The target is a thioredoxin (thiol reductase) from Streptococcus iniae: MSIEAIFQAFTPVNMDQMETLLQKEELILFVGRLSCPYCRKFAPKLQQASLSQKKEVYFLDSEDLAYFDDIQAFRHQFGMTTVPALLVKHQGSLDLVCDSSMTLSEIEKRLAI

The starting binder is a nanobody of 121 residues: EVQLVESGGGLVQPGGSLRLSCAASGSVFSIYSTAWYRQAPGKGRELVAGITSGGSLIYADSVKGRFTISRDNAKNTLYLQMNSLRPEDTAVYYCAFLRSSDDGYDLTMYWGQGTLVTVSS

Structure prediction before any mutation:
């Protein structure tokens, strides 16, 4: 499976939808971009974890030209200093990790909540 | 450092055509996203057309079918062909080049100085 197909398997979101998305009780959000080597390393592991844990992962493309300024403001607000960033919301609790080196098992545990 | 220089703007009548050029210095064009934005007086800057890092083309609905974005990687030049121009296309047009830092953490948007397009009788 190509890296492009892996990124396309996530559910895309843009900044017009983000306020509504953040109000959900459960949310798994990947912020990144296809052009980032660390994101290309992380995304296959995240896709495998999403399949094994049967969880939907939303994807915000940090390179989205139409929303670039809004995305930068959003990342700043949430302390997403690097990509890939994984934001997991469970029962109102938010967990953010910006670590492309997480193993598949570590990612699975975060999604299993 | 990346510098972008736009050219090709001017005064044109409705229905006319213009071709904008954006010459980039320094960086390889093909790796990163490139785009044209425009800003009409009293309005925010909006995306007109873009080429994503993956090579896909994006157009604002208001210009779809009339404008064509292209690039020549050998010349490090981005183009916008504008046909069937309307008065509402009047704006300063900016080229933009979106590039990642060497460590992959940040994105930087580089902007040209802008070229004015006026569509008027």
């Amino acid at each position: 499976m190509s890296i492009e197909a892996i990124f396309q398997a996530f559910t895309p979101v843009n900044m017009d939808q983000m306020e509504t998305l953040l109000q959900k009780e459960e949310l798994i959000l990947f912020v990144g971009r296809l052009s980032c080597p660390y994101c290309r390393k992380f995304a296959p592991k995240l896709q495998q974890a999403s399949l094994s844990q049967k969880k939907e992962v939303y994807f915000l493309d940090s390179e989205d030209l139409a929303y670039f300024d809004d995305i930068q403001a959003f990342r700043h607000q949430f302390g997403m200093t690097t990509v890939p960033a994984l934001l997991v919301k469970h029962q109102g609790s938010l967990d953010l990790v910006c670590d492309s080196s997480m193993t598949l098992s570590e990612i699975e545990k975060r999604l299993a909540i | 450092e990346v510098q972008l220089v736009e050219s090709g703007g001017g005064l044109v009548q409705p229905g006319g055509s213009l071709r904008l050029s954006c010459a980039a210095s320094g960086s390889v064009f093909s790796i990163y996203s490139t785009a044209w934005y425009r800003q009409a007086p009293g309005k925010g800057r909006e995306l007109v057309a873009g080429i994503t890092s993956g090579g896909s083309l994006i157009y604002a609905d208001s210009v779809k079918g009339r404008f064509t974005i292209s690039r020549d990687n050998a010349k490090n030049t981005l183009y916008l062909q504008m046909n069937s121009l309307r008065p509402e296309d009047t704006a300063v047009y900016y080229c933009a080049f979106l590039r990642s830092s060497d460590d992959g953490y940040d994105l930087t948007m580089y902007w040209g100085q802008g070229t004015l397009v006026t569509v008027s009788s």

Residues are numbered sequentially along each chain, without antibody numbering conventions. All structures and all effects on binding described here are computed, and none has been measured.

The site spans several loops and helices of the target. It offers nonpolar surface at Leu65, Ala66 and Phe68, charges at Arg33, Glu63, Asp69 and Arg75, and further surface along Ser35 to Tyr38 and Thr81 to Val83.

In the starting complex, the binder's Ser33 (CDR1) and Ser53 (CDR2) hydrogen-bond to target Glu63. From the framework, Tyr37 bonds to the backbone of target Leu65, and Leu47 lies against Leu65 and Ala66. CDR3 gathers Leu98, Leu107 and Met109 around target Phe68, rests Tyr105 on Thr82, and reaches Arg33 through Leu107 and the backbone of Gly104. This design is the first template. Each mutant is made from the current template and replaces it only if predicted to bind better.

The first mutant combines L107Q and M109I in CDR3, and its computed binding is about the same. Gln107 gives up the leucine's contact with target Arg33 but stays on Phe68, meets Gln72 and hydrogen-bonds to Asp69. Ile109 covers Phe68 as the methionine does. The binder shifts, forming new contacts that include a salt bridge from its Asp102 to target Arg33. Gains and losses appear to cancel, and the template is unchanged.

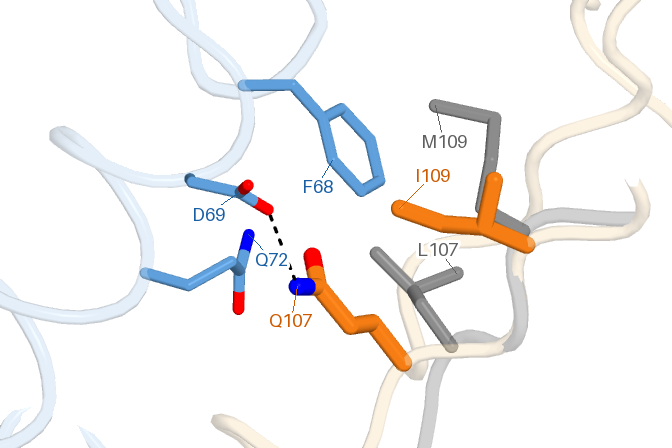
L107Q and M109I near target Phe68, Asp69 and Gln72, with the old binder laid onto the new pose; old side chains are gray, new ones orange and target residues blue. Each close-up shows one of several predicted models, with close polar atoms joined by dashes; the description keeps to bonds found in a majority of the models.

With G50R in CDR2 and L107P in CDR3, predicted affinity decreases sharply. No reliable pose emerges, so the new contacts cannot be read. Gly50 lies just at the edge of target Leu65, where an arginine may not fit. Proline restricts the loop's backbone and replaces a leucine that lies against target Arg33 and Phe68. Either mutation could be responsible, and neither is kept.

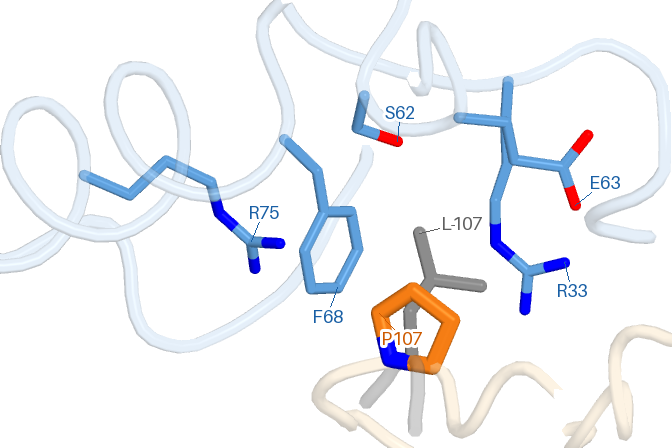
L107P, shown with target Arg33, Ser62, Glu63, Phe68 and Arg75.

D106N, in CDR3, leaves predicted affinity essentially unchanged. The aspartate only grazes target Arg33 and Thr81, and the asparagine finds no lasting partner. Removing a charge that is so little engaged seems to matter little here, and the template stays as it is.

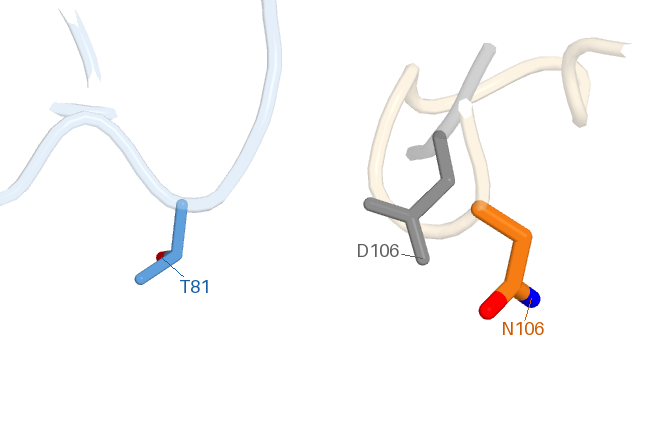
D106N beside target Thr81.

The CDR1 mutant Y32D is predicted to bind better. Tyr32 has no consistent contact with the target, whereas Asp32 comes just within reach of its Arg33 and Ser35. The contact is light, but a carboxylate near an arginine and a hydroxyl is a plausible source of attraction. This mutant becomes the template.

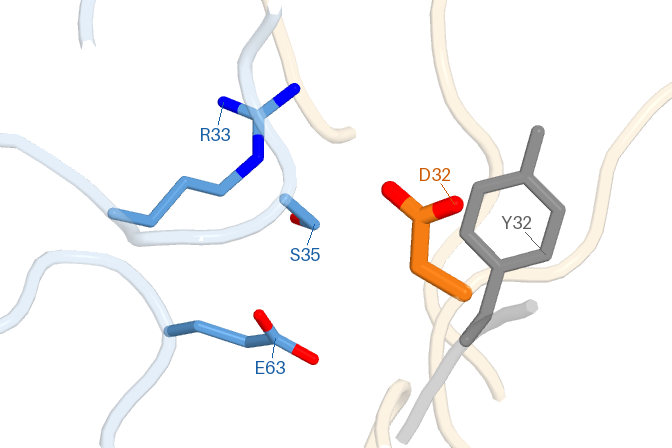
Y32D with target Arg33, Ser35 and Glu63.

When D106N is paired with M109R, computed binding goes up. Asp106 merely skirts target Arg33, Arg75 and Thr81, but Asn106 now hydrogen-bonds to Arg75 and to the backbone of Thr81. Arg109 preserves the methionine's packing against target Phe68 and adds a salt bridge to Asp69. Arginine suits such a spot because its long stem can lie on a ring while its tip reaches an acid. The earlier neutral result for D106N might point to Arg109, but the asparagine behaves differently here, so the credit cannot be divided. Both mutations are carried forward.

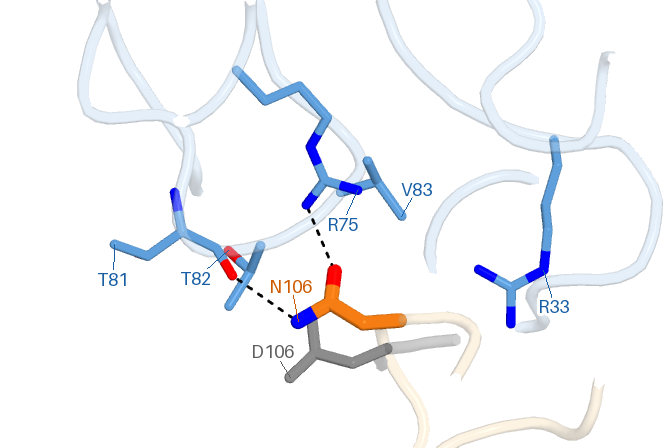
D106N among target Arg33, Arg75, Thr81, Thr82 and Val83.

Predicted affinity increases with T52V in CDR2 and D103E in CDR3. Thr52 only brushes target Glu63, while valine, similar in shape but wholly nonpolar, settles against Leu65. Asp103 has a marginal contact with target Tyr38, Glu103 has no stable one in this model, and the binder's Ser100 loses a hydrogen bond to Arg33. The added hydrophobic packing is the likelier explanation, although it is not tested alone. The template takes both mutations.

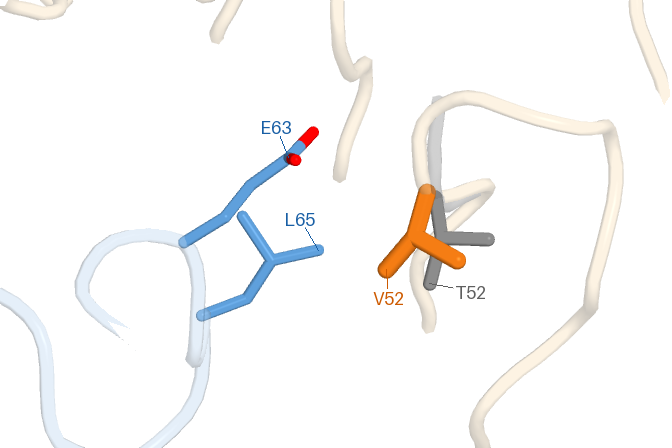
T52V next to target Glu63 and Leu65.

A mutant carrying G50D and S53R, both in CDR2, is predicted to bind far worse. It has no dependable pose. Ser53 in the template hydrogen-bonds to target Glu63 through both backbone and side chain. An arginine would complement that acid in charge but may be too long for so close a fit, and Asp50 would put a charge beside nonpolar target Leu65. The two effects cannot be separated, and the mutant is set aside.

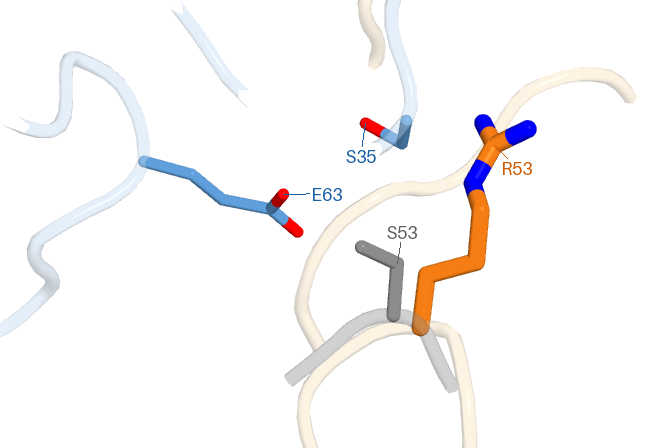
S53R near target Ser35 and Glu63, with the mutant laid onto the template's pose.

Computed binding drops steeply for G50F together with L98A, in CDR3. Again the binder cannot be placed with confidence. Phenylalanine matches the nonpolar character of target Leu65, but a ring may need more room than Gly50 leaves. Alanine, meanwhile, removes most of a leucine that lies against both Leu65 and Phe68 of the target. Crowding, lost packing or both could be involved, and the template is retained.

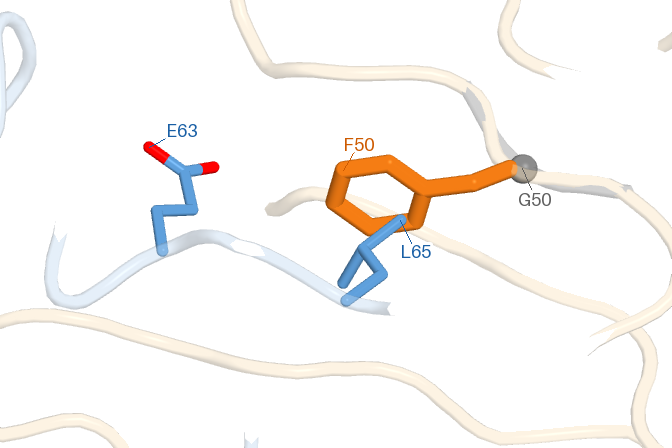
G50F near target Glu63 and Leu65, with the mutant laid onto the template's pose.

Y105F, in CDR3, is predicted to bind about as well as the template. Both residues make a backbone hydrogen bond to target Arg33 and lie against Tyr38. The phenylalanine also meets Cys36 and Pro37, and the binder's Ser53 picks up a bond to target Ser35, without net benefit. The tyrosine hydroxyl thus appears dispensable, but with nothing gained, Tyr105 stays.

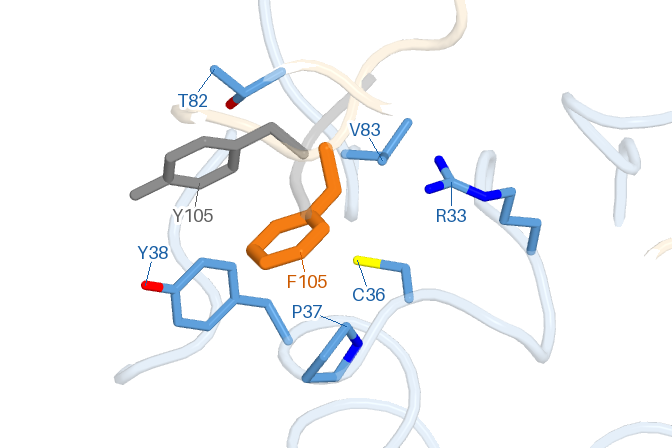
Y105F with target Arg33, Cys36, Pro37, Tyr38, Thr82 and Val83.

For G54S, in CDR2, computed binding goes up. Neither glycine nor serine is in regular contact with the target, so the contacts do not account for the result. Serine may limit the flexibility of the loop next to binder Ser53, though this is conjecture. The mutation joins the template.

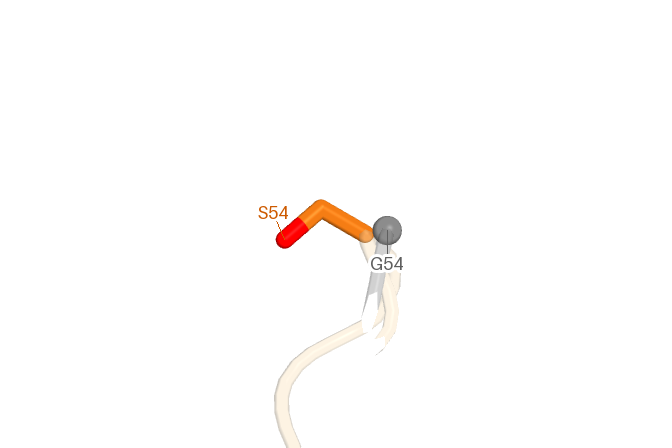
G54S, with no target residue close enough to be drawn.

Combining I58V in CDR2 with S100P in CDR3 increases predicted affinity. Neither residue at position 58 engages the target. Ser100, which in this template again hydrogen-bonds to target Arg33, gives way to a proline that hardly reaches it. The contacts therefore offer no explanation. Proline might stiffen CDR3 in a useful shape, but its effect is not separated from that of Val58. Both are kept.

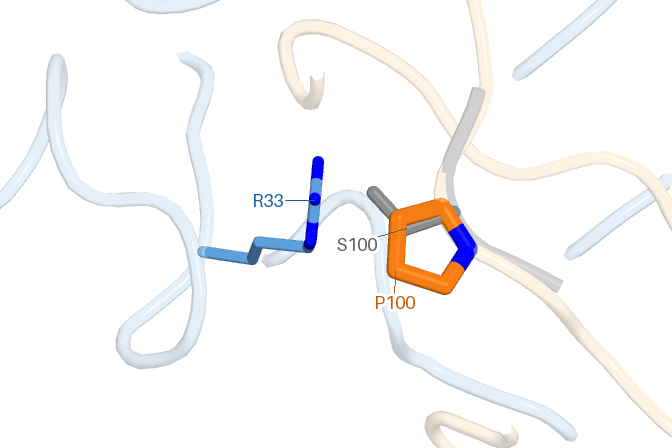
S100P beside target Arg33.

The single mutation L107K causes a large decrease in predicted affinity. Leu107 lies against target Arg33, Glu63 and Phe68, and lysine retains only Phe68. The pose shifts, and binder Asp32 loses the salt bridge to Arg33 and the hydrogen bond to Ser35 that it makes in this template. It also leaves the like charge of Glu63, while binder Ser53 gains a bond to Ser35 and Pro100 meets Arg33, but these changes do not compensate. A positive charge is probably unwelcome beside the target's arginine, and the leucine may help hold the pose that Asp32 needs. The template keeps Leu107.

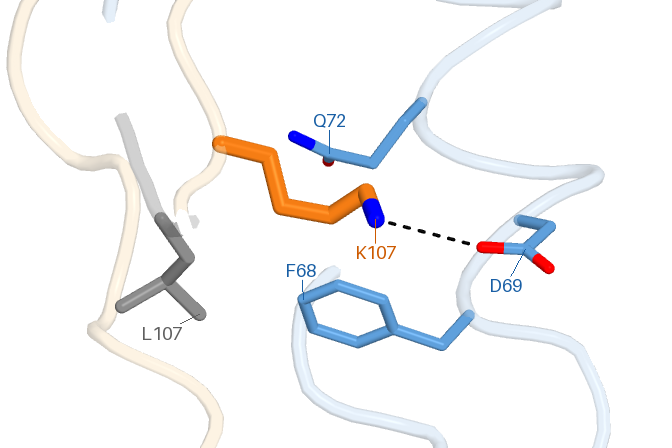
L107K with target Phe68, Asp69 and Gln72, the old binder laid onto the new pose.

With Y105G and L107V, computed binding goes down. Gly105 keeps the backbone bond to target Arg33 but has no ring to lay on Tyr38 and Thr82. Val107 still touches Arg33 and Phe68 but falls short of Glu63. Binder Gly104 trades its backbone bond to Arg33 for one to Val83, and the backbone bonds from binder Ser53 to Glu63 and from Glu103 to Tyr38 disappear. Trimming both side chains probably loosens the fit, and the mutant is not adopted.

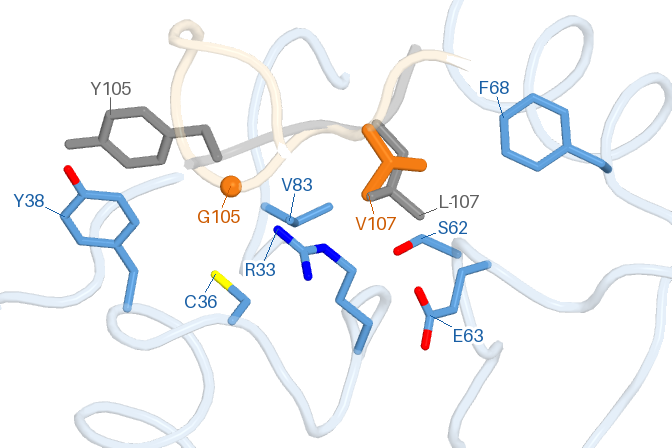
Y105G and L107V amid target Arg33, Cys36, Tyr38, Glu63, Phe68 and Val83.

The CDR1 pair D32H and T34F is predicted to bind much worse. Histidine forfeits the aspartate's salt bridge to target Arg33 and hydrogen bond to Ser35, and only skims Ser35 and Glu63. Phe34, for all its bulk, touches target Leu65 no more firmly than the threonine does. The lost polar contacts fit the earlier benefit of Y32D, although Phe34 may add a cost of its own. Neither mutation is retained.

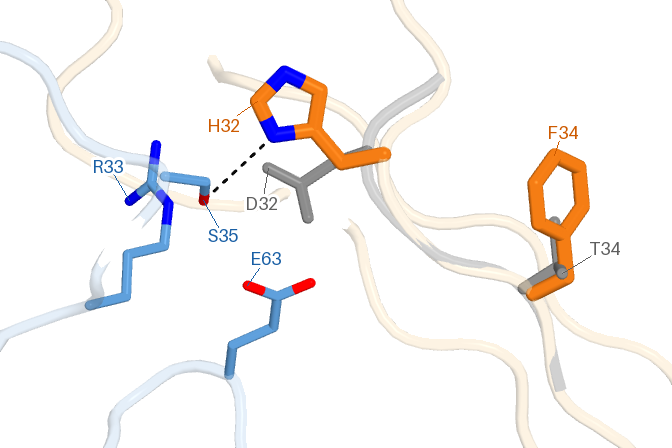
D32H and T34F with target Arg33, Ser35 and Glu63.

G50R on its own sends computed binding down sharply. No credible pose is found, so this mutation needs no partner to disrupt the modelled complex. Arginine, aspartate and phenylalanine differ widely in chemistry, yet every mutant containing one at position 50 behaves this way. The simplest inference is a shortage of space beside target Leu65. Gly50 stays.

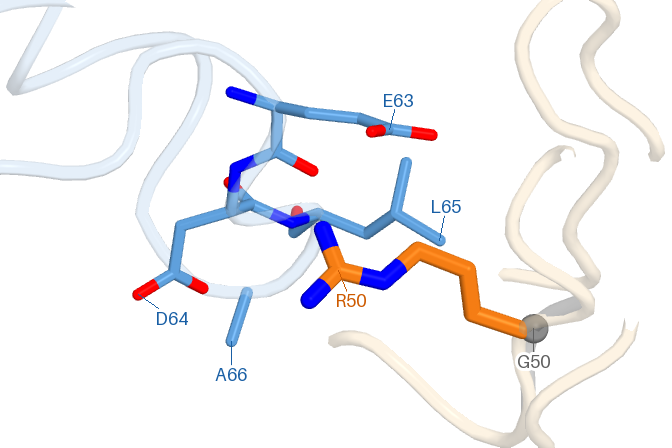
G50R near target Glu63, Asp64, Leu65 and Ala66, with the mutant laid onto the template's pose.

Predicted affinity decreases greatly with S33P in CDR1 and L107Q. Binder position 33 makes only faint contact with target Glu63 and Leu65, whether serine or proline. Gln107 holds on to Phe68 but loses Arg33 and Glu63. As with lysine, the pose shifts, binder Ser53 gains a bond to Ser35, and Asp32 parts from Arg33 and Ser35. The resemblance implicates position 107, though the proline may contribute. Glutamine is tolerated in the first mutant, perhaps because there it bonds to target Asp69 and there is no Asp32 to displace. The template is unchanged.

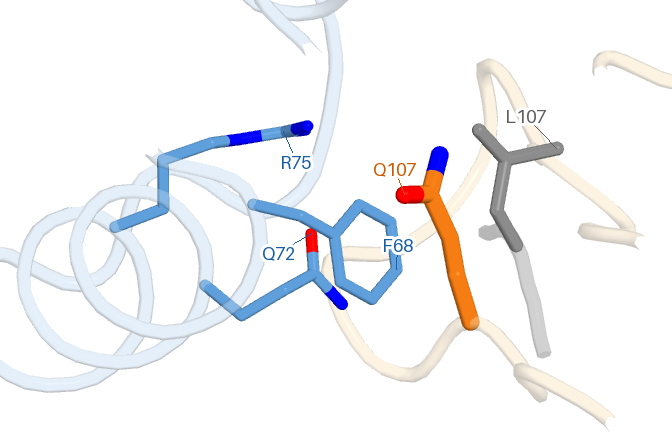
L107Q with target Phe68, Gln72 and Arg75, the old binder laid onto the new pose.

The CDR3 mutant with N106S and R109K is predicted to bind far worse. Lys109 reproduces the arginine's packing on target Phe68 and salt bridge to Asp69. The shorter Ser106, however, loses the hydrogen bonds to Arg75 and the Thr81 backbone, and binder Asp32 again lets go of Arg33 and Ser35. The contacts point toward position 106 and suggest that CDR3 and CDR1 support one another, but a role for the lysine is not excluded. The mutant is discarded.

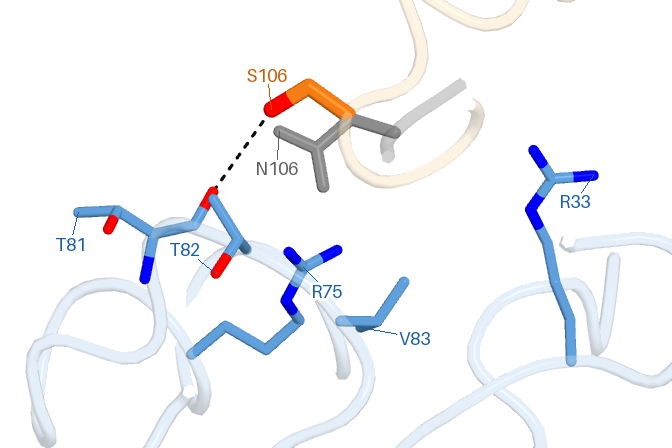
N106S among target Arg33, Arg75, Thr81, Thr82 and Val83.

The best design is thus the template carrying Y32D, T52V, G54S, I58V, S100P, D103E, D106N and M109R. It has a confidently modelled interface and is predicted to bind far better than the starting nanobody.

Its sequence is: EVQLVESGGGLVQPGGSLRLSCAASGSVFSIDSTAWYRQAPGKGRELVAGIVSSGSLVYADSVKGRFTISRDNAKNTLYLQMNSLRPEDTAVYYCAFLRPSDEGYNLTRYWGQGTLVTVSS

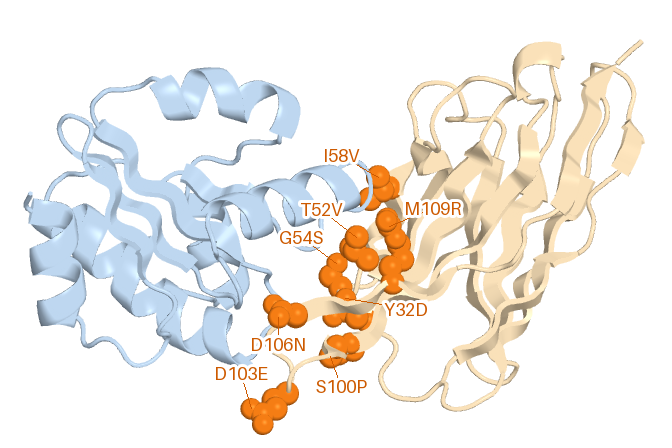
The final complex, with the target pale blue, the binder pale orange and the side chains that differ from the start as orange spheres.

Against this target, the predictions favor nonpolar cover for Leu65 and Phe68, supplied by the binder's Leu47, Val52, Leu98 and Leu107, with matched polar groups around it. On the binder, that means an aspartate at 32 for target Arg33 and Ser35, a serine at 53 for Glu63, and an asparagine at 106 for Arg75 and Thr81. A long basic residue at 109 spans target Phe68 and Asp69, with arginine the better supported choice. Position 105 accepts tyrosine or phenylalanine against target Tyr38, while binder Tyr37 and the backbone of residues 103 to 105 supply further hydrogen bonds. Ser54, Val58 and Pro100 accompany predicted gains that their contacts do not explain.

The predictions argue against replacing Gly50 with a bulky or charged residue, against a charged or polar residue at 107 once Asp32 is in place, and against shrinking 105 and 107 together. Mutants that pull binder Asp32 away from target Arg33 and Ser35 are consistently predicted to bind much worse, even when the mutation lies in another loop.